# Fitting a minibinder to an ESAT-6-like protein

The helices of this ESAT-6-like protein from Mycobacteriaceae pose a chemical problem: greasy side chains lie among charged and polar ones. An 82-residue minibinder must cover the former while accommodating the latter.

Target sequence: MADNILYNFGANAGSLTDINGMLNNIQEVRQDISSIFTTLMSVYEGEGAAALSAAHQRIDGMLDEAVNTTVNTQKQAQDQQDAMQSLDRANAAAF

Starting binder: DEDDEEEEDREIVRIMFEAYVLVTETIRDRIEDSSPDQAAFLKEQLRRFKEEFAEIFEELAEEFGNEEAAEFYEDILRELRQ

In silico complex, binder last:
């Protein structure tokens, strides 16, 4: 009933656990894709290998963007959490 | 010489399609093993990968005058519109 209100600062960006899971999935996908391109490039030479390398760089650039977006979302969530903890410590110290 | 260049162009298109199939299959397999939130995220990445590969096949079709690349481009676009 009030869970969205209680955890409101996490609702738009997802939970910190979800963000960490997304980072892990991106990195595992990146490794899987790198293995695919490395394998194909090991059996192909010349212009084919160059085309594969260029395609890999384009795909890897998209993964870098996804990582950066996910990291920035995680940083914003962490900054909000740290701010709330600082307020709690300040209030406790006043007592 | 023309025949050799055309054969190389066809090989590049076919191996690029193999890369496309392997990449999309790998992501689909991970989607099946993921929670609903993680699966939704991976589905968005899959759409972006398909868009990038469609651009690659469009470029190959134009650069090489290659019908297979044009067909792969159109096939990917149809998948993205569903």
């Amino acid at each position: 009933m009030a869970d969205n209100i209680l955890y409101n600062f996490g609702a738009n960006a997802g939970s910190l656990t979800d963000i960490n899971g997304m980072l892990n999935n991106i990195q595992e996908v990146r490794q899987d894709i790198s293995s695919i391109f490395t394998t194909l490039m090991s059996v192909y030479e010349g212009e084919g290998a160059a085309a594969l390398s260029a395609a890999h760089q384009r795909i890897d650039g998209m993964l870098d963007e996804a990582v950066n977006t996910t990291v920035n979302t995680q940083k914003q969530a962490q900054d909000q959490q740290d701010a709330m903890q600082s307020l709690d410590r300040a209030n406790a110290a006043a007592f | 010489d023309e025949d050799d260049e055309e054969e190389e162009d066809r090989e590049i298109v076919r191996i690029m399609f193999e890369a496309y199939v392997l990449v999309t299959e790998t992501i689909r397999d991970r989607i099946e093993d993921s929670s609903p939130d993680q699966a939704a995220f991976l589905k968005e990445q899959l759409r972006r990968f398909k868009e990038e590969f469609a651009e690659i096949f469009e470029e190959l079709a134009e650069e090489f005058g290659n019908e297979e690349a044009a067909e792969f481009y159109e096939d990917i676009l149809r998948e993205l519109r569903q």

All structures and effects on binding described here come from prediction, and none from laboratory measurement. Each mutant is built on, and compared with, the best design so far, called the template. Mutations are always in the binder, and target residues are labelled as such.

## 1. Position 12

Q: What does methionine in place of Ile12 do?

A: It is predicted to leave binding about the same. In the first helix, Ile12 rests against target Glu47. The longer methionine also reaches target Gly48 and Ala51, without evident benefit, so isoleucine stays.

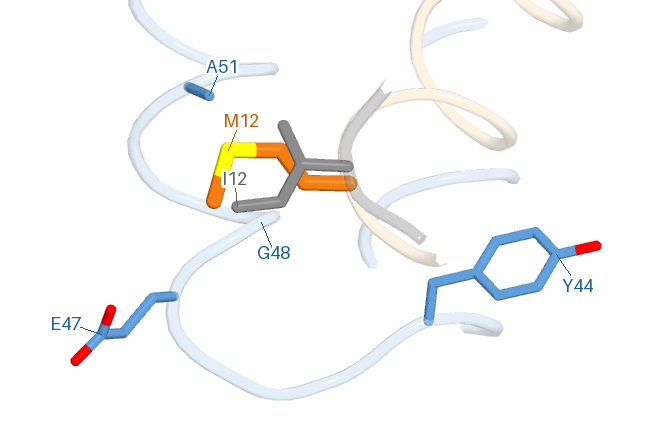
Methionine (orange) in place of Ile12 (gray), with target Tyr44, Glu47, Gly48 and Ala51 in blue. Throughout, dashed lines are the polar contacts of just the one model drawn; the text follows the consensus of the predictions, so the two can differ.

## 2. Positions 41, 53, 56 and 59

Q: How about leucine in place of Phe41, tyrosine in place of Phe53, phenylalanine in place of Ile56 and glutamine in place of Glu59?

A: Together they are predicted to impair binding severely. The original second-helix residues meet target Ile26, Ile59, Ala55 and Arg58, with Glu59 forming a salt bridge. No reliable pose emerges, leaving the cause unclear.

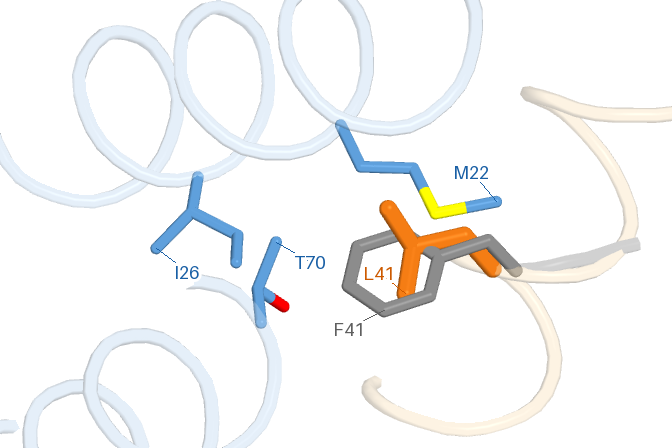
Leucine in place of Phe41, overlaid on the template's pose, with target Met22, Ile26 and Thr70.

## 3. Positions 16, 19, 52 and 53

Q: What follows from leucine in place of Met16, isoleucine in place of Ala19, arginine in place of Glu52 and tyrosine in place of Phe53?

A: The mutant is predicted to impair binding greatly, and its placement is uncertain. In the template, Ala19 nestles against target Phe37 and Glu52 pairs with target Arg58. Crowding and charge repulsion are plausible, but neither is isolated.

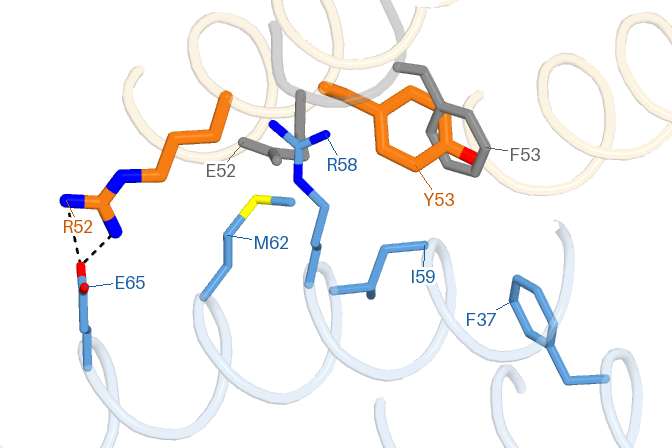
Arginine in place of Glu52 and tyrosine in place of Phe53, with target Phe37, Arg58, Ile59 and Met62.

## 4. Position 52

Q: What happens with leucine in place of Glu52?

A: This is predicted to impair binding sharply. Leucine still lies against target Arg58, Ile59 and Met62 but cannot form the salt bridge. Whether that explains so large a drop is unclear. Glutamate stays.

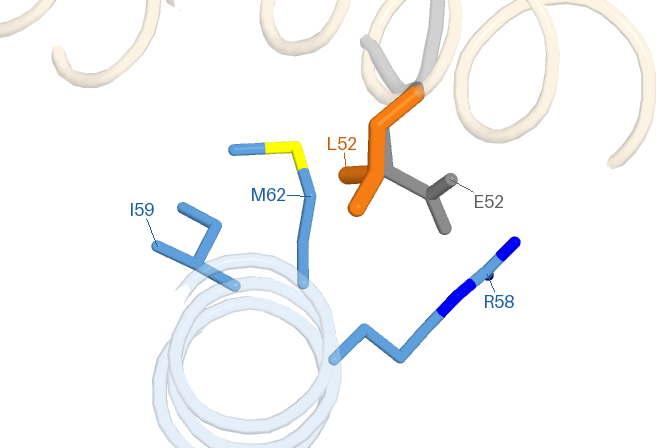
Leucine in place of Glu52, with target Arg58, Ile59 and Met62.

## 5. Positions 9, 25, 27 and 39

Q: What about histidine in place of Asp9, alanine in place of Glu25, leucine in place of Ile27 and arginine in place of Ala39?

A: The set is predicted to improve binding and becomes the template. Histidine removes a negative charge near target Glu47, and Leu27 settles against target Val29, which isoleucine only grazed. Binder Glu18 gains a hydrogen bond to target Tyr44, while positions 25 and 39 make no lasting contact. Less repulsion and closer packing may both help, though the credit cannot be divided.

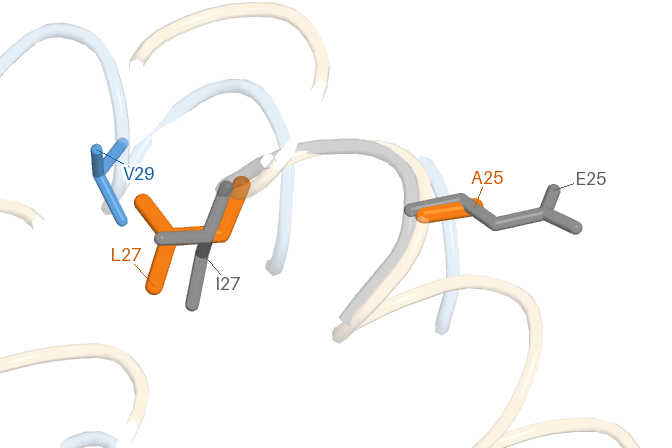
Leucine in place of Ile27 and alanine in place of Glu25, with target Val29.

## 6. Positions 22, 23, 27 and 30

Q: What comes of phenylalanine in place of Leu22, glutamine in place of Val23, isoleucine in place of Leu27 and asparagine in place of Arg30?

A: They are predicted to impair binding heavily, with no dependable pose. The template's three aliphatic residues cover target Val29, Ile33, Ile36 and Leu40, while Arg30 pairs with target Glu28 and Asp32. The mutations probably disturb both oily packing and charge pairing.

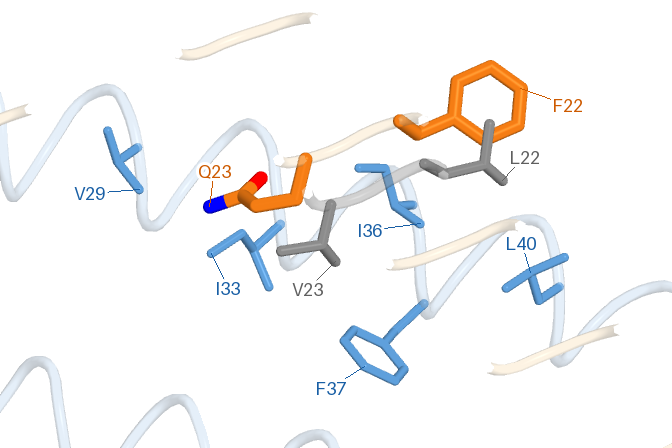
Glutamine in place of Val23 and phenylalanine in place of Leu22, overlaid on the template's pose, with target Ile33, Ile36 and Leu40.

## 7. Position 45

Q: How does isoleucine in place of Gln45 fare?

A: It is predicted to improve binding and is carried forward. Glutamine only brushes target Ala66, whereas isoleucine lightly touches target Val29, Met62, Leu63 and Ala66. A nonpolar side chain probably suits these greasy surroundings better. Packing also shifts: binder Met16 gains target Leu52 and binder Phe53 gains target Phe37, while Met16 and Phe49 give up other contacts.

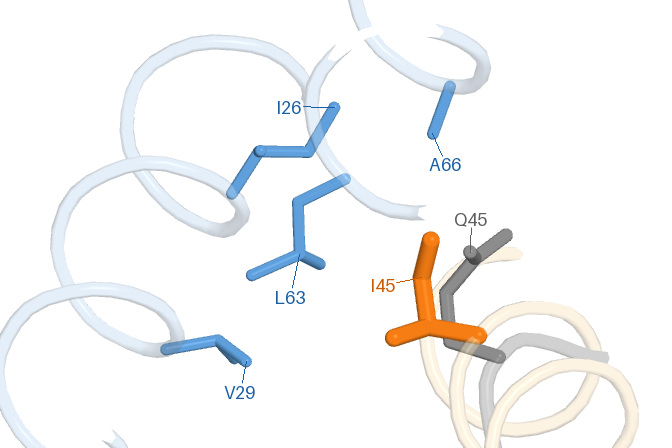
Isoleucine in place of Gln45, with target Ile26, Val29, Leu63 and Ala66.

## 8. Positions 12, 45, 53 and 59

Q: What results from glutamine in place of Ile12, lysine in place of Ile45, tryptophan in place of Phe53 and aspartate in place of Glu59?

A: The combination is predicted to impair binding greatly and yields no trustworthy pose. Lysine may put a charge in Ile45's oily surroundings, and tryptophan may crowd target Phe37 and Ile59, though neither is tested alone.

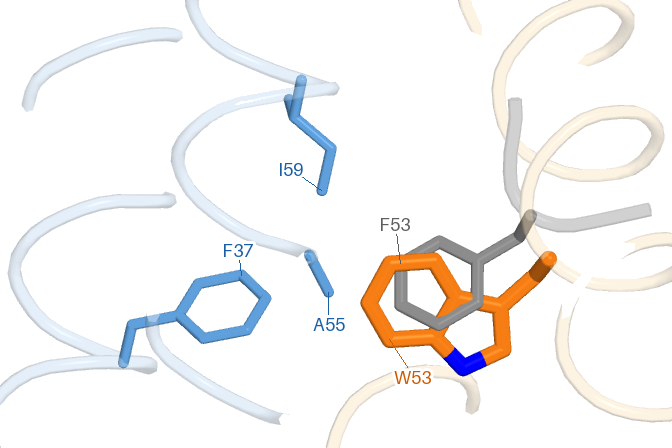
Tryptophan in place of Phe53, with target Phe37, Ala55 and Ile59.

## 9. Positions 26, 41, 48 and 59

Q: And serine in place of Thr26, methionine in place of Phe41, lysine in place of Arg48 and valine in place of Glu59?

A: Predicted binding hardly moves, so the template stands. Methionine preserves packing with target Met22 and Ile26, as lysine does with target Met62. Serine loosens contact with target Asp32. Valine loses the salt bridge to target Arg58, suggesting that this pairing is dispensable.

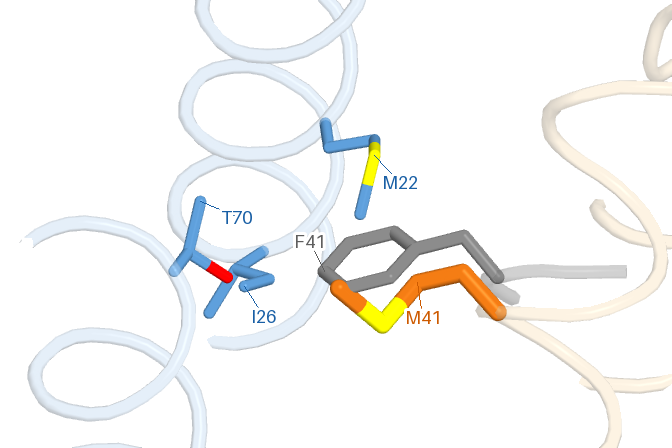
Methionine in place of Phe41, with target Met22, Ile26 and Thr70.

## 10. Position 52

Q: What does isoleucine in place of Glu52 do?

A: Binding is predicted to stay about level, and glutamate is retained. Like leucine in mutant 4, isoleucine meets target Arg58, Ile59 and Met62 without a salt bridge, so that bridge appears nonessential here. Side-chain shape or the changed template might explain the contrast, but the contacts do not settle it.

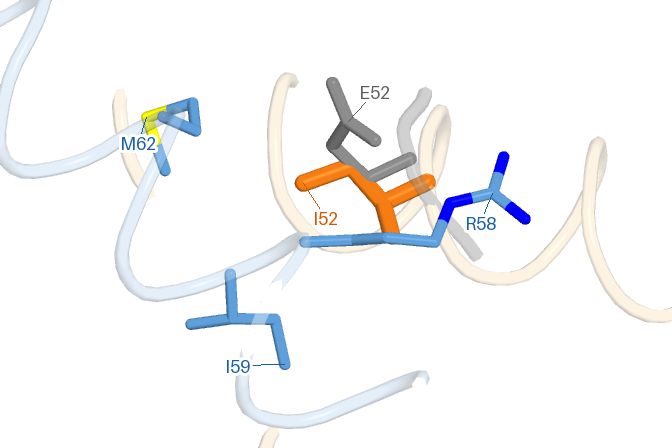
Isoleucine in place of Glu52, with target Arg58, Ile59 and Met62.

## 11. Position 38

Q: What is the effect of glycine in place of Gln38?

A: It is predicted to impair binding. Glutamine, early in the second helix, hydrogen-bonds to target Asn25 and the backbone of target Asp18, and lies against target Gly21 and Met22. Glycine keeps only a faint touch on Asn25, probably removing an anchor, and may also loosen the helix.

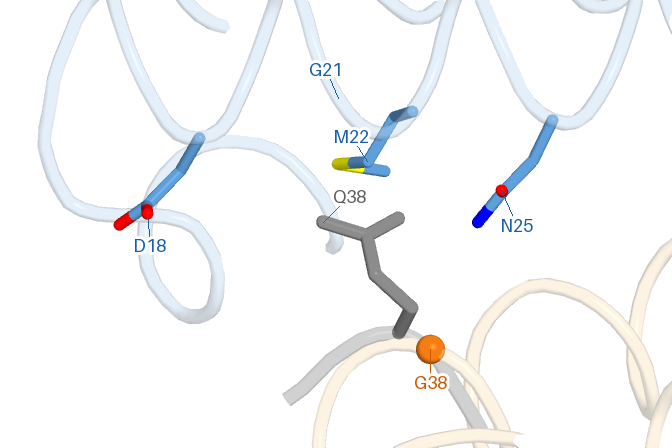
Glycine in place of Gln38, with target Asp18, Gly21, Met22 and Asn25.

## 12. Position 53

Q: How about methionine in place of Phe53?

A: Little change in binding is predicted, and phenylalanine stays. Methionine loses target Phe37 and only skims target Ile59, while binder Met16 regains target Ala55. The ring seems optional.

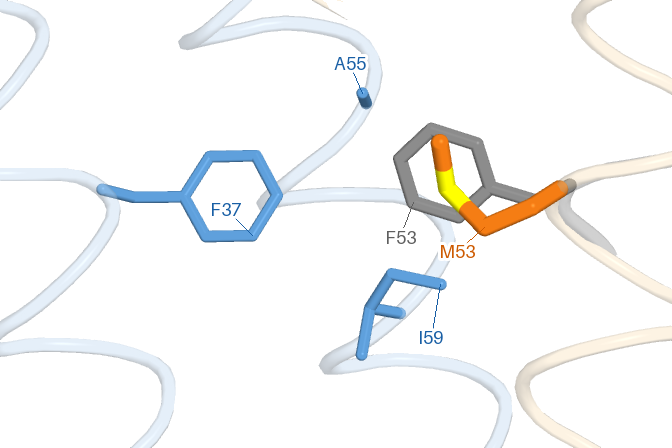
Methionine in place of Phe53, with target Phe37, Ala55 and Ile59.

## 13. Positions 16, 41, 42 and 49

Q: What follows from tyrosine in place of Met16, glutamate in place of Phe41, phenylalanine in place of Leu42 and tyrosine in place of Phe49?

A: These are predicted to impair binding severely. The binder adopts a different pose: position 16 leaves target Ala51 and Leu52 for Ile33, Ala55 and Ile59, and position 41 abandons target Met22 and Ile26. Tyr49's new hydrogen bonds to target Met62 and Glu65 evidently do not compensate.

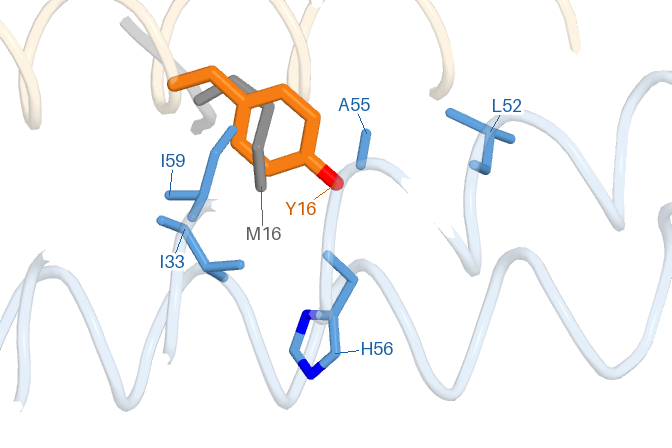
Tyrosine in place of Met16, with the old binder overlaid on the new pose, beside target Ile33, Ala55 and Ile59.

## 14. Position 16

Q: What happens with phenylalanine in place of Met16?

A: This mutation is predicted to impair binding greatly. The ring keeps target Ala51 and Leu52 and adds target Ala55, but binder Leu22 loses target Leu40. A rigid ring may seat the first helix less well than flexible methionine does.

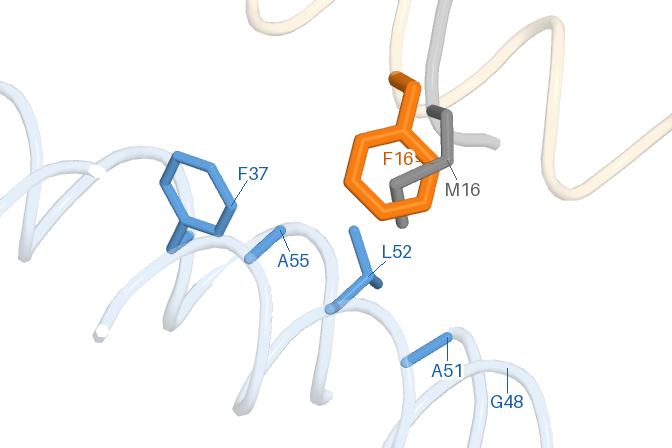
Phenylalanine in place of Met16, with target Ala51, Leu52 and Ala55.

## 15. Position 37

Q: What comes of glutamate in place of Asp37?

A: Binding is predicted to remain much the same, so aspartate stays. Glutamate no longer sits close to the like-charged target Asp18, suggesting that this repulsion costs little.

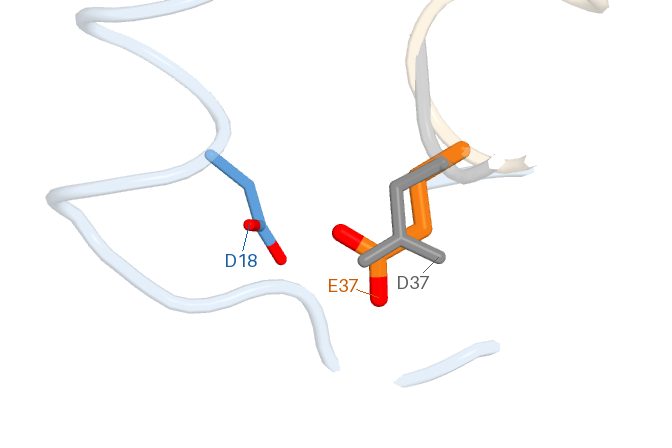
Glutamate in place of Asp37, with target Asp18.

## 16. Positions 8, 22, 38 and 49

Q: What about aspartate in place of Glu8, lysine in place of Leu22, phenylalanine in place of Gln38 and tyrosine in place of Phe49?

A: The mutant is predicted to impair binding. Lysine loses target Leu40, and Phe38 trades hydrogen bonds for packing against target Met22, Asn25 and Ile26. These losses may outweigh Asp8's distance from target Glu47 and Tyr49's new hydrogen bond to the backbone of target Ile59.

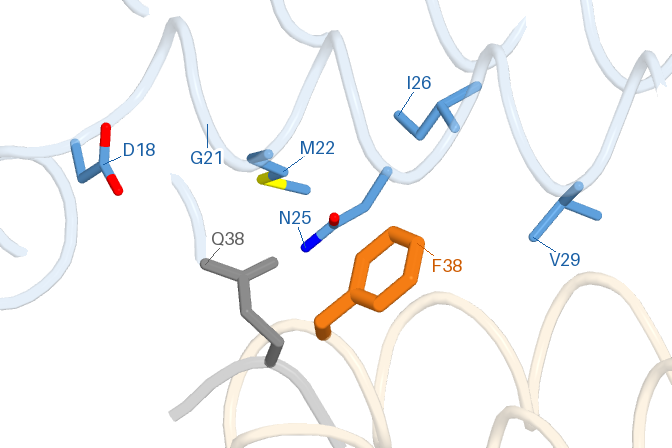
Phenylalanine in place of Gln38, with target Asp18, Met22, Asn25 and Ile26.

## 17. Positions 8, 18, 37 and 59

Q: What results from glutamine in place of Glu8, aspartate in place of Glu18, leucine in place of Asp37 and aspartate in place of Glu59?

A: Together they are predicted to impair binding. Gln8 and Leu37 replace like-charge encounters with packing against target Glu47 and Asp18, and Asp59 keeps its salt bridge. However, the shorter aspartate at binder position 18 loses target Leu40 and the hydrogen bond to target Tyr44, a possible cause.

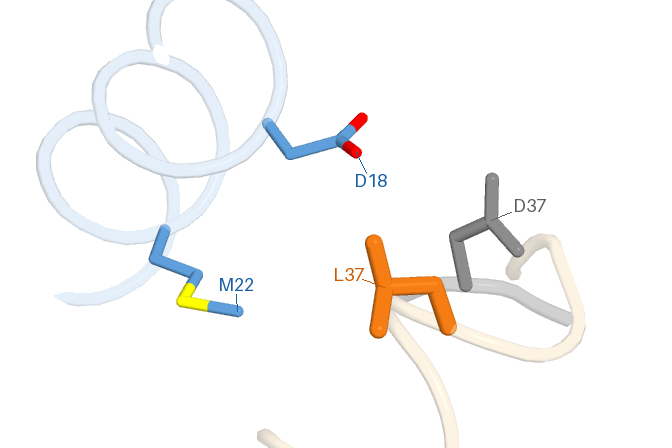
Leucine in place of Asp37, with target Asp18 and Met22.

## What this target wants

The best design is mutant 7, carrying His9, Ala25, Leu27, Arg39 and Ile45. It is predicted to bind far better than the start, with a confidently modelled interface.

Final binder: DEDDEEEEHREIVRIMFEAYVLVTATLRDRIEDSSPDQRAFLKEILRRFKEEFAEIFEELAEEFGNEEAAEFYEDILRELRQ

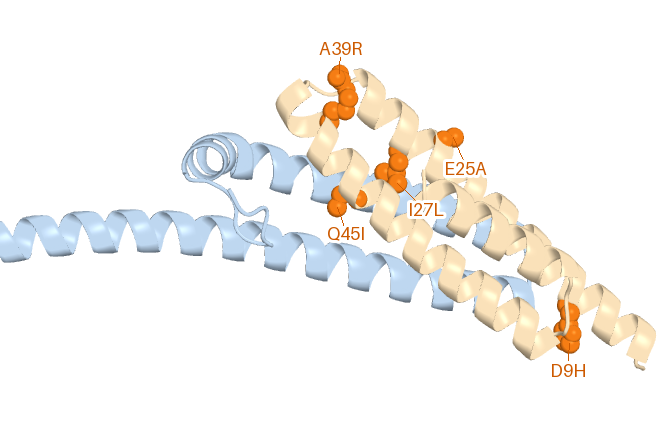
The final complex, with the target pale blue, the binder pale orange and the changed side chains as orange spheres.

The predictions favor a nonpolar binder face: flexible Met16, small Ala19, aliphatic Leu22, Val23, Leu27 and Ile45, and phenylalanine at 41, 49 and 53, with methionine tolerated at 41 or 53. Around it, they favor Gln38 for hydrogen bonds to target Asp18 and Asn25 and, less certainly, Glu18 for target Tyr44 and Arg30 for target Glu28 and Asp32. Binder acids pair with target Arg58, although the bridges from 52 and 59 each seem replaceable.

The predictions argue against an aromatic ring at 16, glycine at 38 and leucine at 52. Evidence from combined mutations also cautions against new charges or extra bulk on the nonpolar face.